User: A glutamate sits between an isoleucine and a valine on a strand of the Xcc1710-like domain-containing protein from Gammaproteobacteria. How does this minibinder meet the surface around it?

Target: MQLNQDTGEGHYQIRGYDKGSIQVNQKKISHSLIVTPDKLIDPWPPRSLAELHPSHFRDLLALHPSIILLGTGEQLVFPHPALLDVFYRENIGIEVMNNGAACRTYAVLMSEGRQVAAALLIAG

Starting binder: MSRVYRELAEAFEKLPAEQAIEVLHEILRSYERGFRNGRISAEEYDKAAEALLELIEREERRARQ

Predicted starting complex, target first:
């Protein structure tokens, strides 16, 4: 599915997704990742919400995003609230979605120049 | 309404309303499925649905103009 009008910039675009992979620019990625317009972290170590620990957000927080989309895989699963406390304390907007919704939301926000990060869990 | 949804609403103003509606429904369907499967509570679902339906209605109005 085409998620974005071609802007021609050097930004990281999510160009498609399916149940086991996400295409970022020319690369098809089948493991968890963090993507922002300026940076791609691939692989991102946690493969599921159950593996997710606060230390996994260190690299994400260092990118200083204004908003974060946490993609929990094929289905939306809410993390324990304590995992999200750091984002609220840092005044960072965060929403939890399944990966398809996160990819589409990222495409919209990235195309409008927002400082969005998508952290996407893929079981691999 | 969370900051993510506020920024998303602002971004939608520059996109075709039909595309915005599709994105919002995908998010809403994710919540409906999570609620049906017992993965999120009724409270979590109701809160998200309230915000999403408000945005969907706004975009549907825009599509008719």
């Amino acid at each position: 599915m085409q998620l974005n009008q071609d802007t021609g910039e050097g930004h990281y675009q999510i160009r498609g997704y399916d149940k086991g992979s996400i295409q970022v620019n020319q690369k098809k990625i089948s493991h968890s990742l963090i993507v922002t317009p300026d940076k791609l972290i691939d692989p991102w170590p946690p493969r599921s919400l159950a593996e997710l620990h606060p230390s996994h957000f260190r690299d994400l927080l260092a990118l200083h995003p204004s908003i974060i989309l946490l993609g929990t895989g094929e289905q939306l699963v809410f993390p324990h609230p304590a995992l999200l406390d750091v984002f609220y304390r840092e005044n960072i907007g965060i929403e939890v979605m399944n990966n398809g919704a996160a990819c589409r939301t990222y495409a919209v926000l990235m195309s409008e120049g927002r400082q969005v990060a998508a952290a996407l869990l893929i079981a691999g | 309404m969370s900051r993510v949804y506020r920024e998303l609403a602002e971004a939608f103003e520059k996109l075709p309303a039909e595309q915005a509606i599709e994105v919002l429904h995908e998010i809403l369907r994710s919540y409906e499925r999570g609620f049906r499967n017992g993965r999120i509570s009724a409270e979590e679902y109701d809160k998200a649905a309230e915000a999403l339906l408000e945005l969907i209605e706004r975009e549907e109005r825009r599509a008719r103009q």

Model: That is the target's Glu95. The binder's first helix lies against it and reaches the target's Ile67 and Val108, while its second runs past the target's Arg104, Asn98 and Leu76. All structures here are modelled, and each effect on binding is a computed judgment of the interface, not a measurement.

User: What does Y5F+S30D+K47R do to the binder?

Model: It gives a predicted gain and becomes the working design. Binder Ser30 hydrogen-bonds to the backbone of the target's Asn98; Asp30 adds bonds to that residue's side chain and the Leu76 backbone. Binder Arg47 forms a salt bridge with target Glu95 that lysine lacks, and Phe5 rests against Glu95 as tyrosine does. The new polar links plausibly help, though no replacement is isolated.

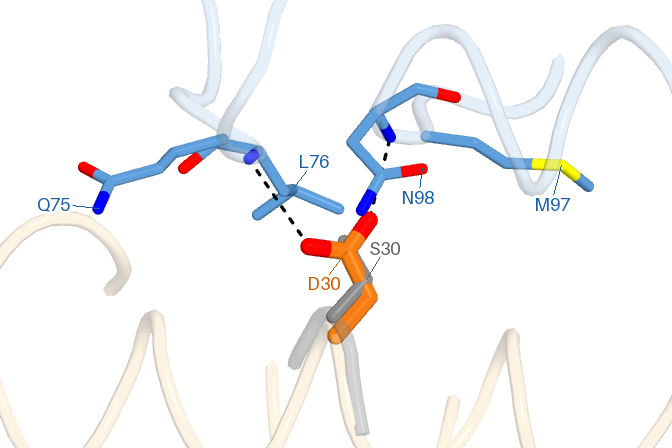
S30D beside target Leu76 and Asn98, with the old side chain gray, the new one orange and target residues blue. Each close-up shows one of several predicted models, with close polar atoms joined by dashes; the discussion ignores those that don't recur across predictions.

User: And E26K+R47Y on top of that?

Model: A large predicted loss, so the pair is dropped. No reliable pose emerges, leaving no new contacts to read. The replacements remove the charges that pair binder Glu26 with target Arg104 and binder Arg47 with target Glu95, and either could matter.

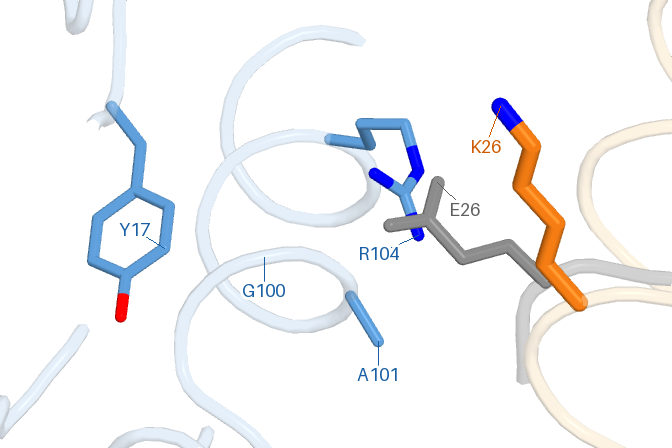
E26K with target Tyr17, Ala101 and Arg104.

User: How does E7R+E26Q fare?

Model: It underperforms badly in silico and is discarded. Binder Glu7 pairs with target Arg114; Arg7 instead reaches the Asn91 backbone, and the pose shifts. Binder Gln26 keeps a hydrogen bond to target Arg104 but cannot form a salt bridge. The shift may cost more than the new contacts return.

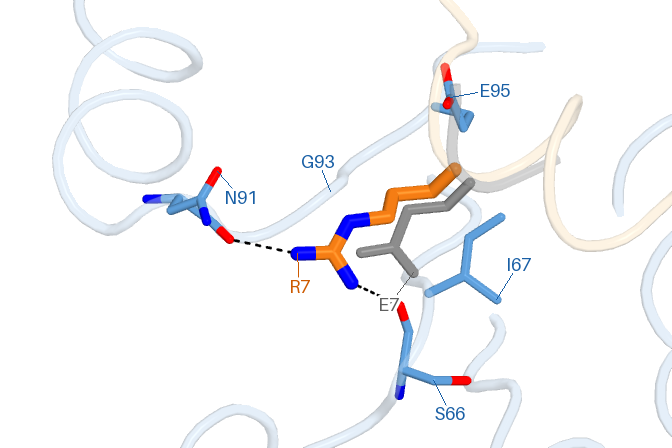
E7R near target Ile67, Asn91 and Glu95, with the old binder laid onto the new pose.

User: What about R3K+L15F?

Model: This outperforms the working design in silico and replaces it. Binder Lys3 gives up arginine's bonds to target Asn91 and adds one to the Ser66 side chain, staying against Ile67 and Gly93. Binder Phe15 covers target Val108, as leucine does, with a larger nonpolar face. Either could account for the gain.

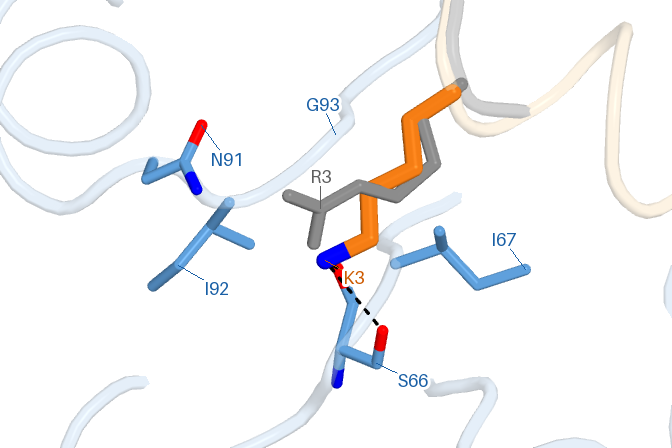
R3K among target Ser66, Ile67, Asn91 and Gly93.

User: Does F12L+E50S change anything?

Model: Yes, it brings a predicted gain, and both replacements carry forward. Binder position 12 touches target Val108 as either phenylalanine or leucine, and position 50 has no stable contact before or after. The contacts do not explain this result.

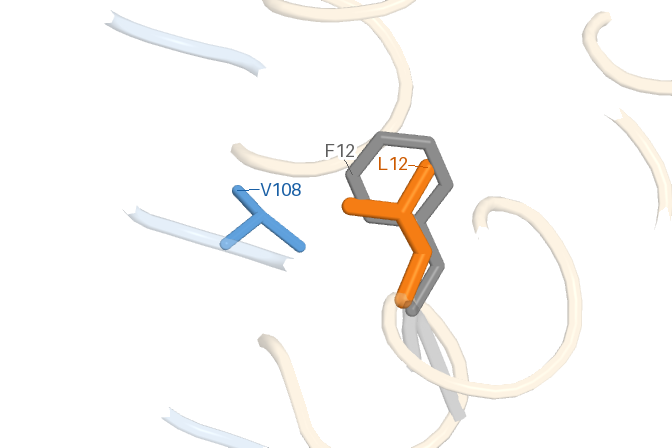
F12L next to target Val108.

User: What happens with K3Y+R33N?

Model: It is a predicted tie, so the working design stays. Binder Tyr3 touches target Ile67 but loses lysine's bonds to Ser66, which suggests they are dispensable. Binder Arg33 only grazes target Asn98, so asparagine has little to give up.

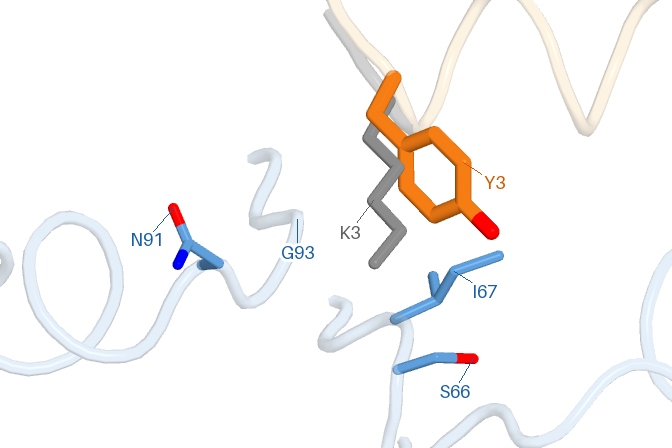
K3Y near target Ser66 and Ile67.

User: How about V4A+F5I?

Model: The predicted loss is large, and neither is kept. Binder Val4 nestles against the target's Ile67, Gly93, Ile94 and Glu95, which the shorter alanine scarcely reaches. Binder Ile5 still meets Glu95, while Lys3 loses its hold on Ser66 and Ile67. An underfilled space at position 4 is the likelier cause.

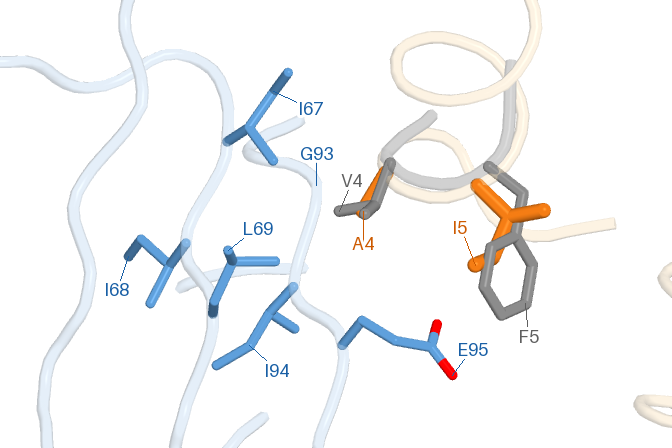
V4A+F5I against target Ile67, Gly93, Ile94 and Glu95.

User: And V23L+G34A?

Model: That pair outperforms in silico and joins the working design. Binder Leu23 lies against target Arg104, and Ala34 against target Leu76, where valine and glycine make only glancing contact. Each adds a little nonpolar bulk, probably closing a gap. Alanine also suits a helix better than glycine.

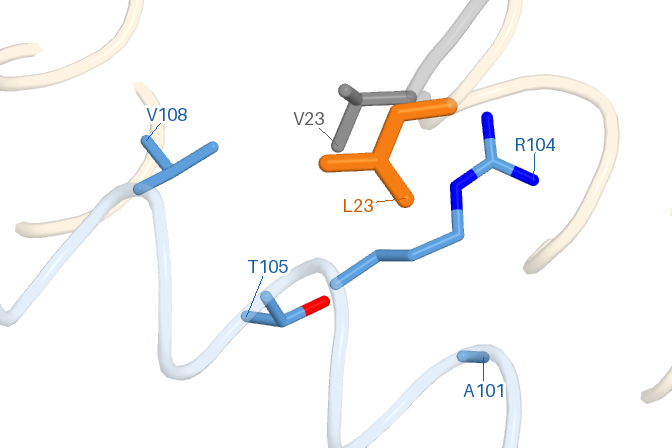
V23L near target Arg104 and Val108.

User: What comes of R39I+R47Y?

Model: A large predicted loss; the working design stands. Binder Ile39 still touches target Val77 but loses arginine's contact with Gln75 and the backbone hydrogen bond to Phe78. Binder Tyr47 makes no lasting contact, so the bridge to target Glu95 disappears. R47Y has now featured in two heavy losses, implicating that bridge without isolating it.

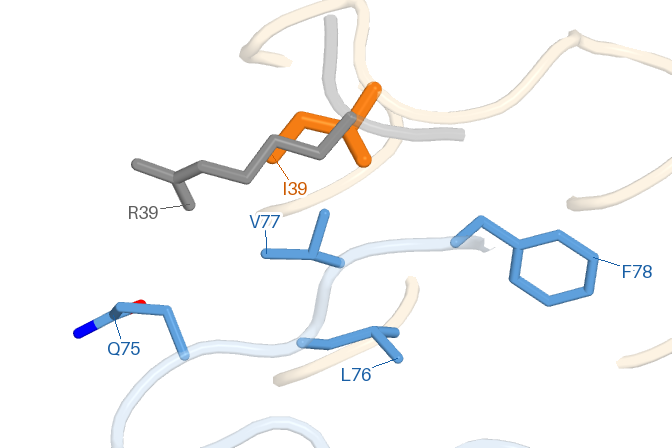
R39I alongside target Gln75, Val77 and Phe78.

User: What does E26R+E44D+L53R do?

Model: It comes out about level in silico and is not adopted. Binder Arg26 still lies against target Arg104, with like charges replacing the salt bridge. Binder Asp44 keeps touching target Phe78 without glutamate's closeness to the acidic Glu95, which might compensate. Position 53 stays off the interface. The bridge at 26 looks optional, pointing further toward R47Y in the earlier E26K+R47Y trial.

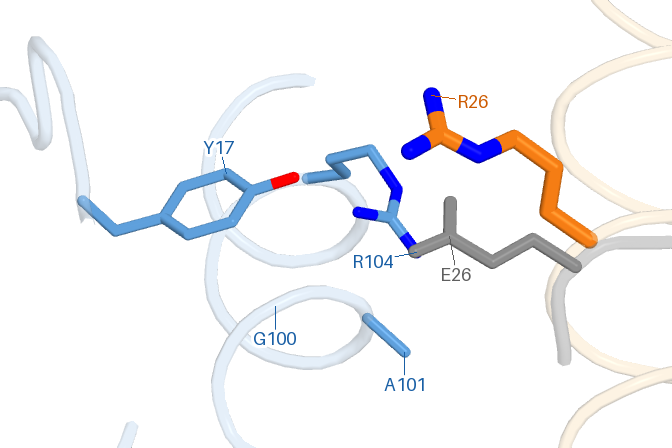
E26R facing target Ala101 and Arg104.

User: And K14A+F15K+I27L?

Model: No real change is predicted, so nothing carries forward. Binder Lys15 trades phenylalanine's contact with target Val108 for a hydrogen bond to Ser111 and a salt bridge to Glu112. Binder Ala14 still touches Glu112, and Leu27 adds Ala101 to its Met97 contact. Binder Asp30 loses some contacts, so gains and losses may cancel.

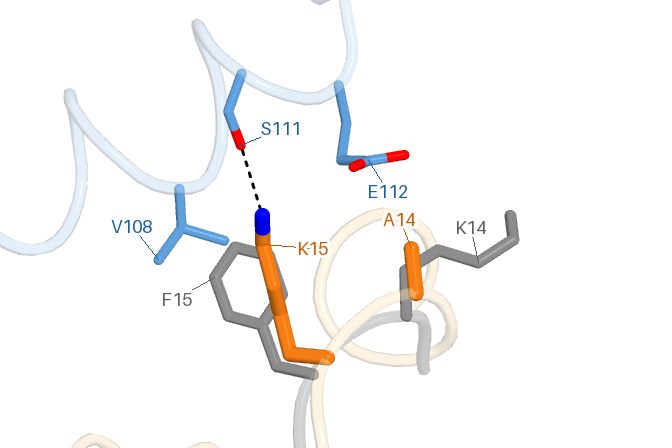
F15K and K14A near target Val108, Ser111 and Glu112.

User: How does S2L+Y31M+E44W compare?

Model: It underperforms by a wide margin in silico and is set aside. Binder Ser2 and Tyr31 hydrogen-bond to target Glu95, and Tyr31 also bonds to the Val96 backbone and leans on Leu76. Leucine and methionine lose those bonds, while binder Trp44 presses against target Phe78 and Glu95. Surrounding a carboxylate with nonpolar groups in place of hydroxyls is probably costly.

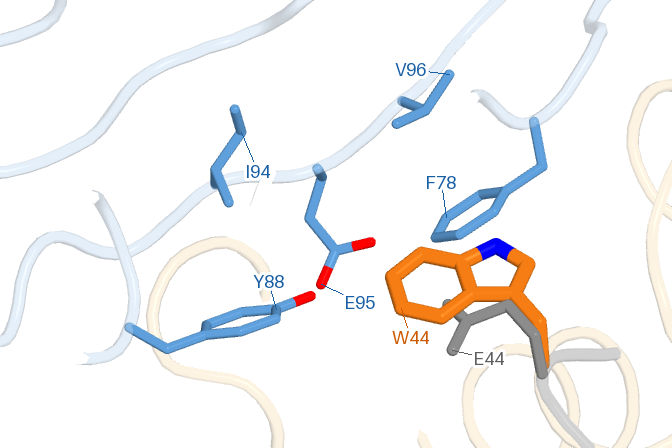
E44W beside target Phe78 and Glu95.

User: What about V4D+E22A?

Model: The predicted loss is severe, and the pair is dropped. Binder Asp4 abandons valine's snug fit and only brushes target Glu95, a like charge. Binder Glu22 hardly contacts target Arg104, so alanine there probably matters less. As with V4A, position 4 appears to need nonpolar bulk.

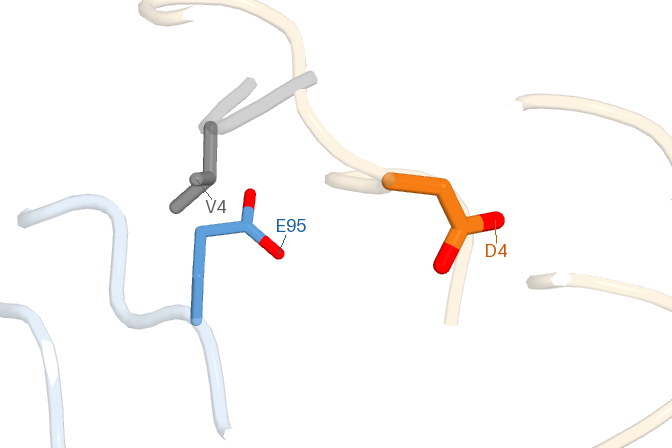
V4D near target Glu95, with the old binder laid onto the new pose.

User: What if L23V+D30S restores the starting residues there?

Model: That gives a plain predicted loss, so Leu23 and Asp30 stay. Binder Val23 touches target Val108 instead of Arg104. Binder Ser30 keeps the bond to the target's Asn98 backbone but loses those to its side chain and to Leu76. This supports the original replacements as a pair, without separating them.

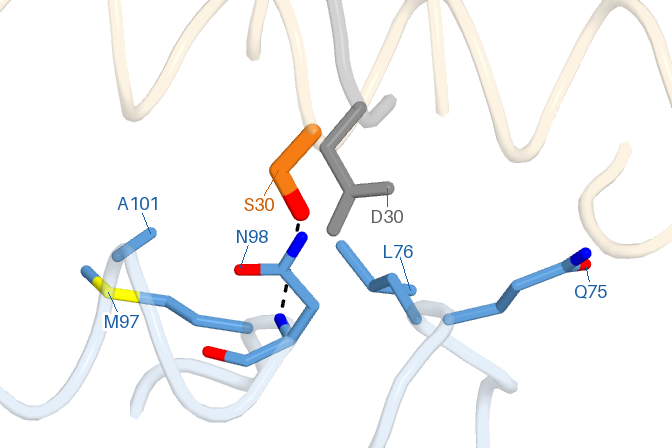
D30S beside target Leu76 and Asn98.

User: And L23F+E26R?

Model: It roughly matches the working design in silico and is not kept. Binder Phe23 spreads from target Arg104 onto Thr105 and Val108, while binder Leu12 loses Val108. Binder Arg26 again sets a like charge beside Arg104. The ring may offset that, or both replacements may be tolerated.

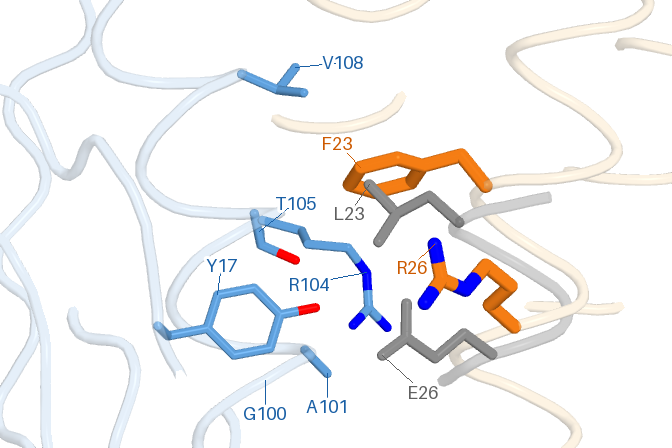
E26R and L23F near target Arg104, Thr105 and Val108.

User: What does R33Q+I40V bring?

Model: Another predicted draw, leaving the working design as it is. Binder position 33 has no stable contact either way, and Val40 meets target Phe78 as isoleucine does. Binder Asp30 loses some contacts with target Leu76 and Asn98, so its full network seems unnecessary.

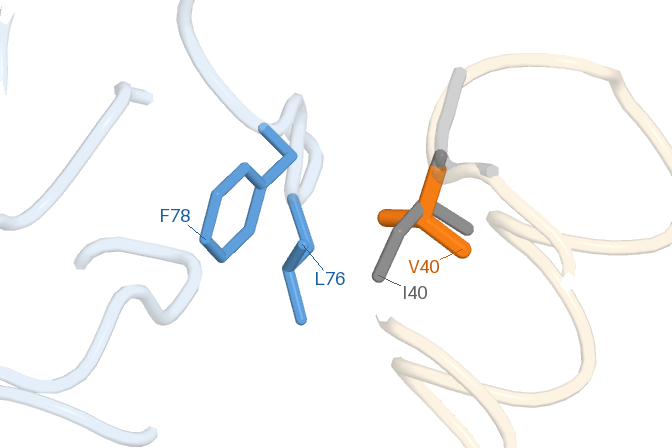
I40V near target Leu76 and Phe78.

User: How does L8M+A34F+I40V do?

Model: It underperforms sharply in silico and is not adopted. Binder Met8 retains target Thr105 and Leu109 but loses leucine's contact with Val108. Binder Phe34 extends beyond target Leu76 to Val77, Phe78 and Val96, while Tyr31 loses Leu76 and its bond to Val96, suggesting crowding. Val40 still meets Phe78 and appeared in the preceding draw, so suspicion falls on the other two.

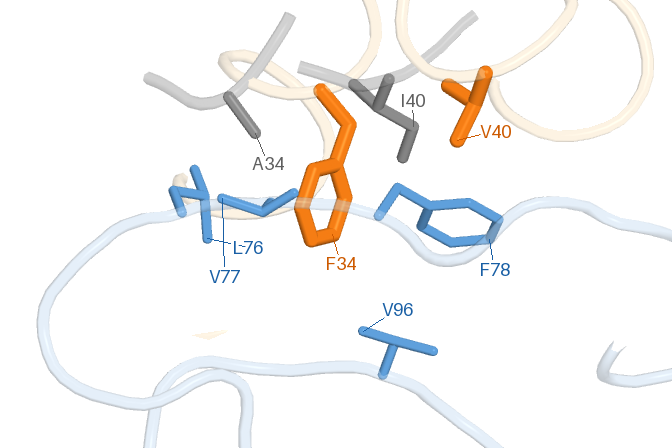
A34F and I40V among target Leu76, Val77, Phe78 and Val96.

User: Which design is best overall, and what does this target want?

Model: The best is the working design reached with V23L+G34A, carrying R3K+Y5F+F12L+L15F+V23L+S30D+G34A+K47R+E50S. It shows a large predicted gain over the start, with a confidently modelled interface.

Final binder: MSKVFRELAEALEKFPAEQAIELLHEILRDYERAFRNGRISAEEYDRAASALLELIEREERRARQ

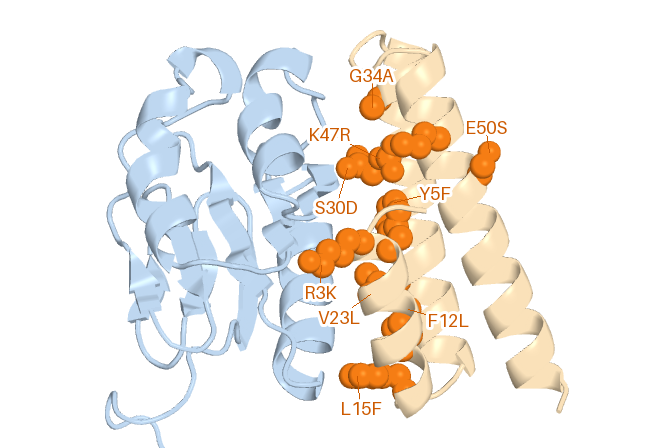
The final complex, with the target pale blue, the binder pale orange and side chains that differ from the start as orange spheres.

Since replacements come in groups, individual roles are inferred. The predictions favor polar partners for target Glu95: the hydroxyls of binder Ser2 and Tyr31 and the charge of Arg47. They also favor binder Asp30 by target Asn98, and Arg39 along the loop from Gln75 to Phe78.

Nonpolar side chains do best when sized to their space: binder Val4 against target Ile67 and Gly93, Leu8 against Thr105, Val108 and Leu109, Leu23 against Arg104, and Ala34 against Leu76. Binder positions 3, 15, 26, 33 and 40 appear more forgiving.

The predictions argue against shrinking or charging binder position 4 and stripping Glu95 of its polar partners. More tentatively, they disfavor reversing the charge at position 7 or placing a bulky ring at 34, even though both add contacts.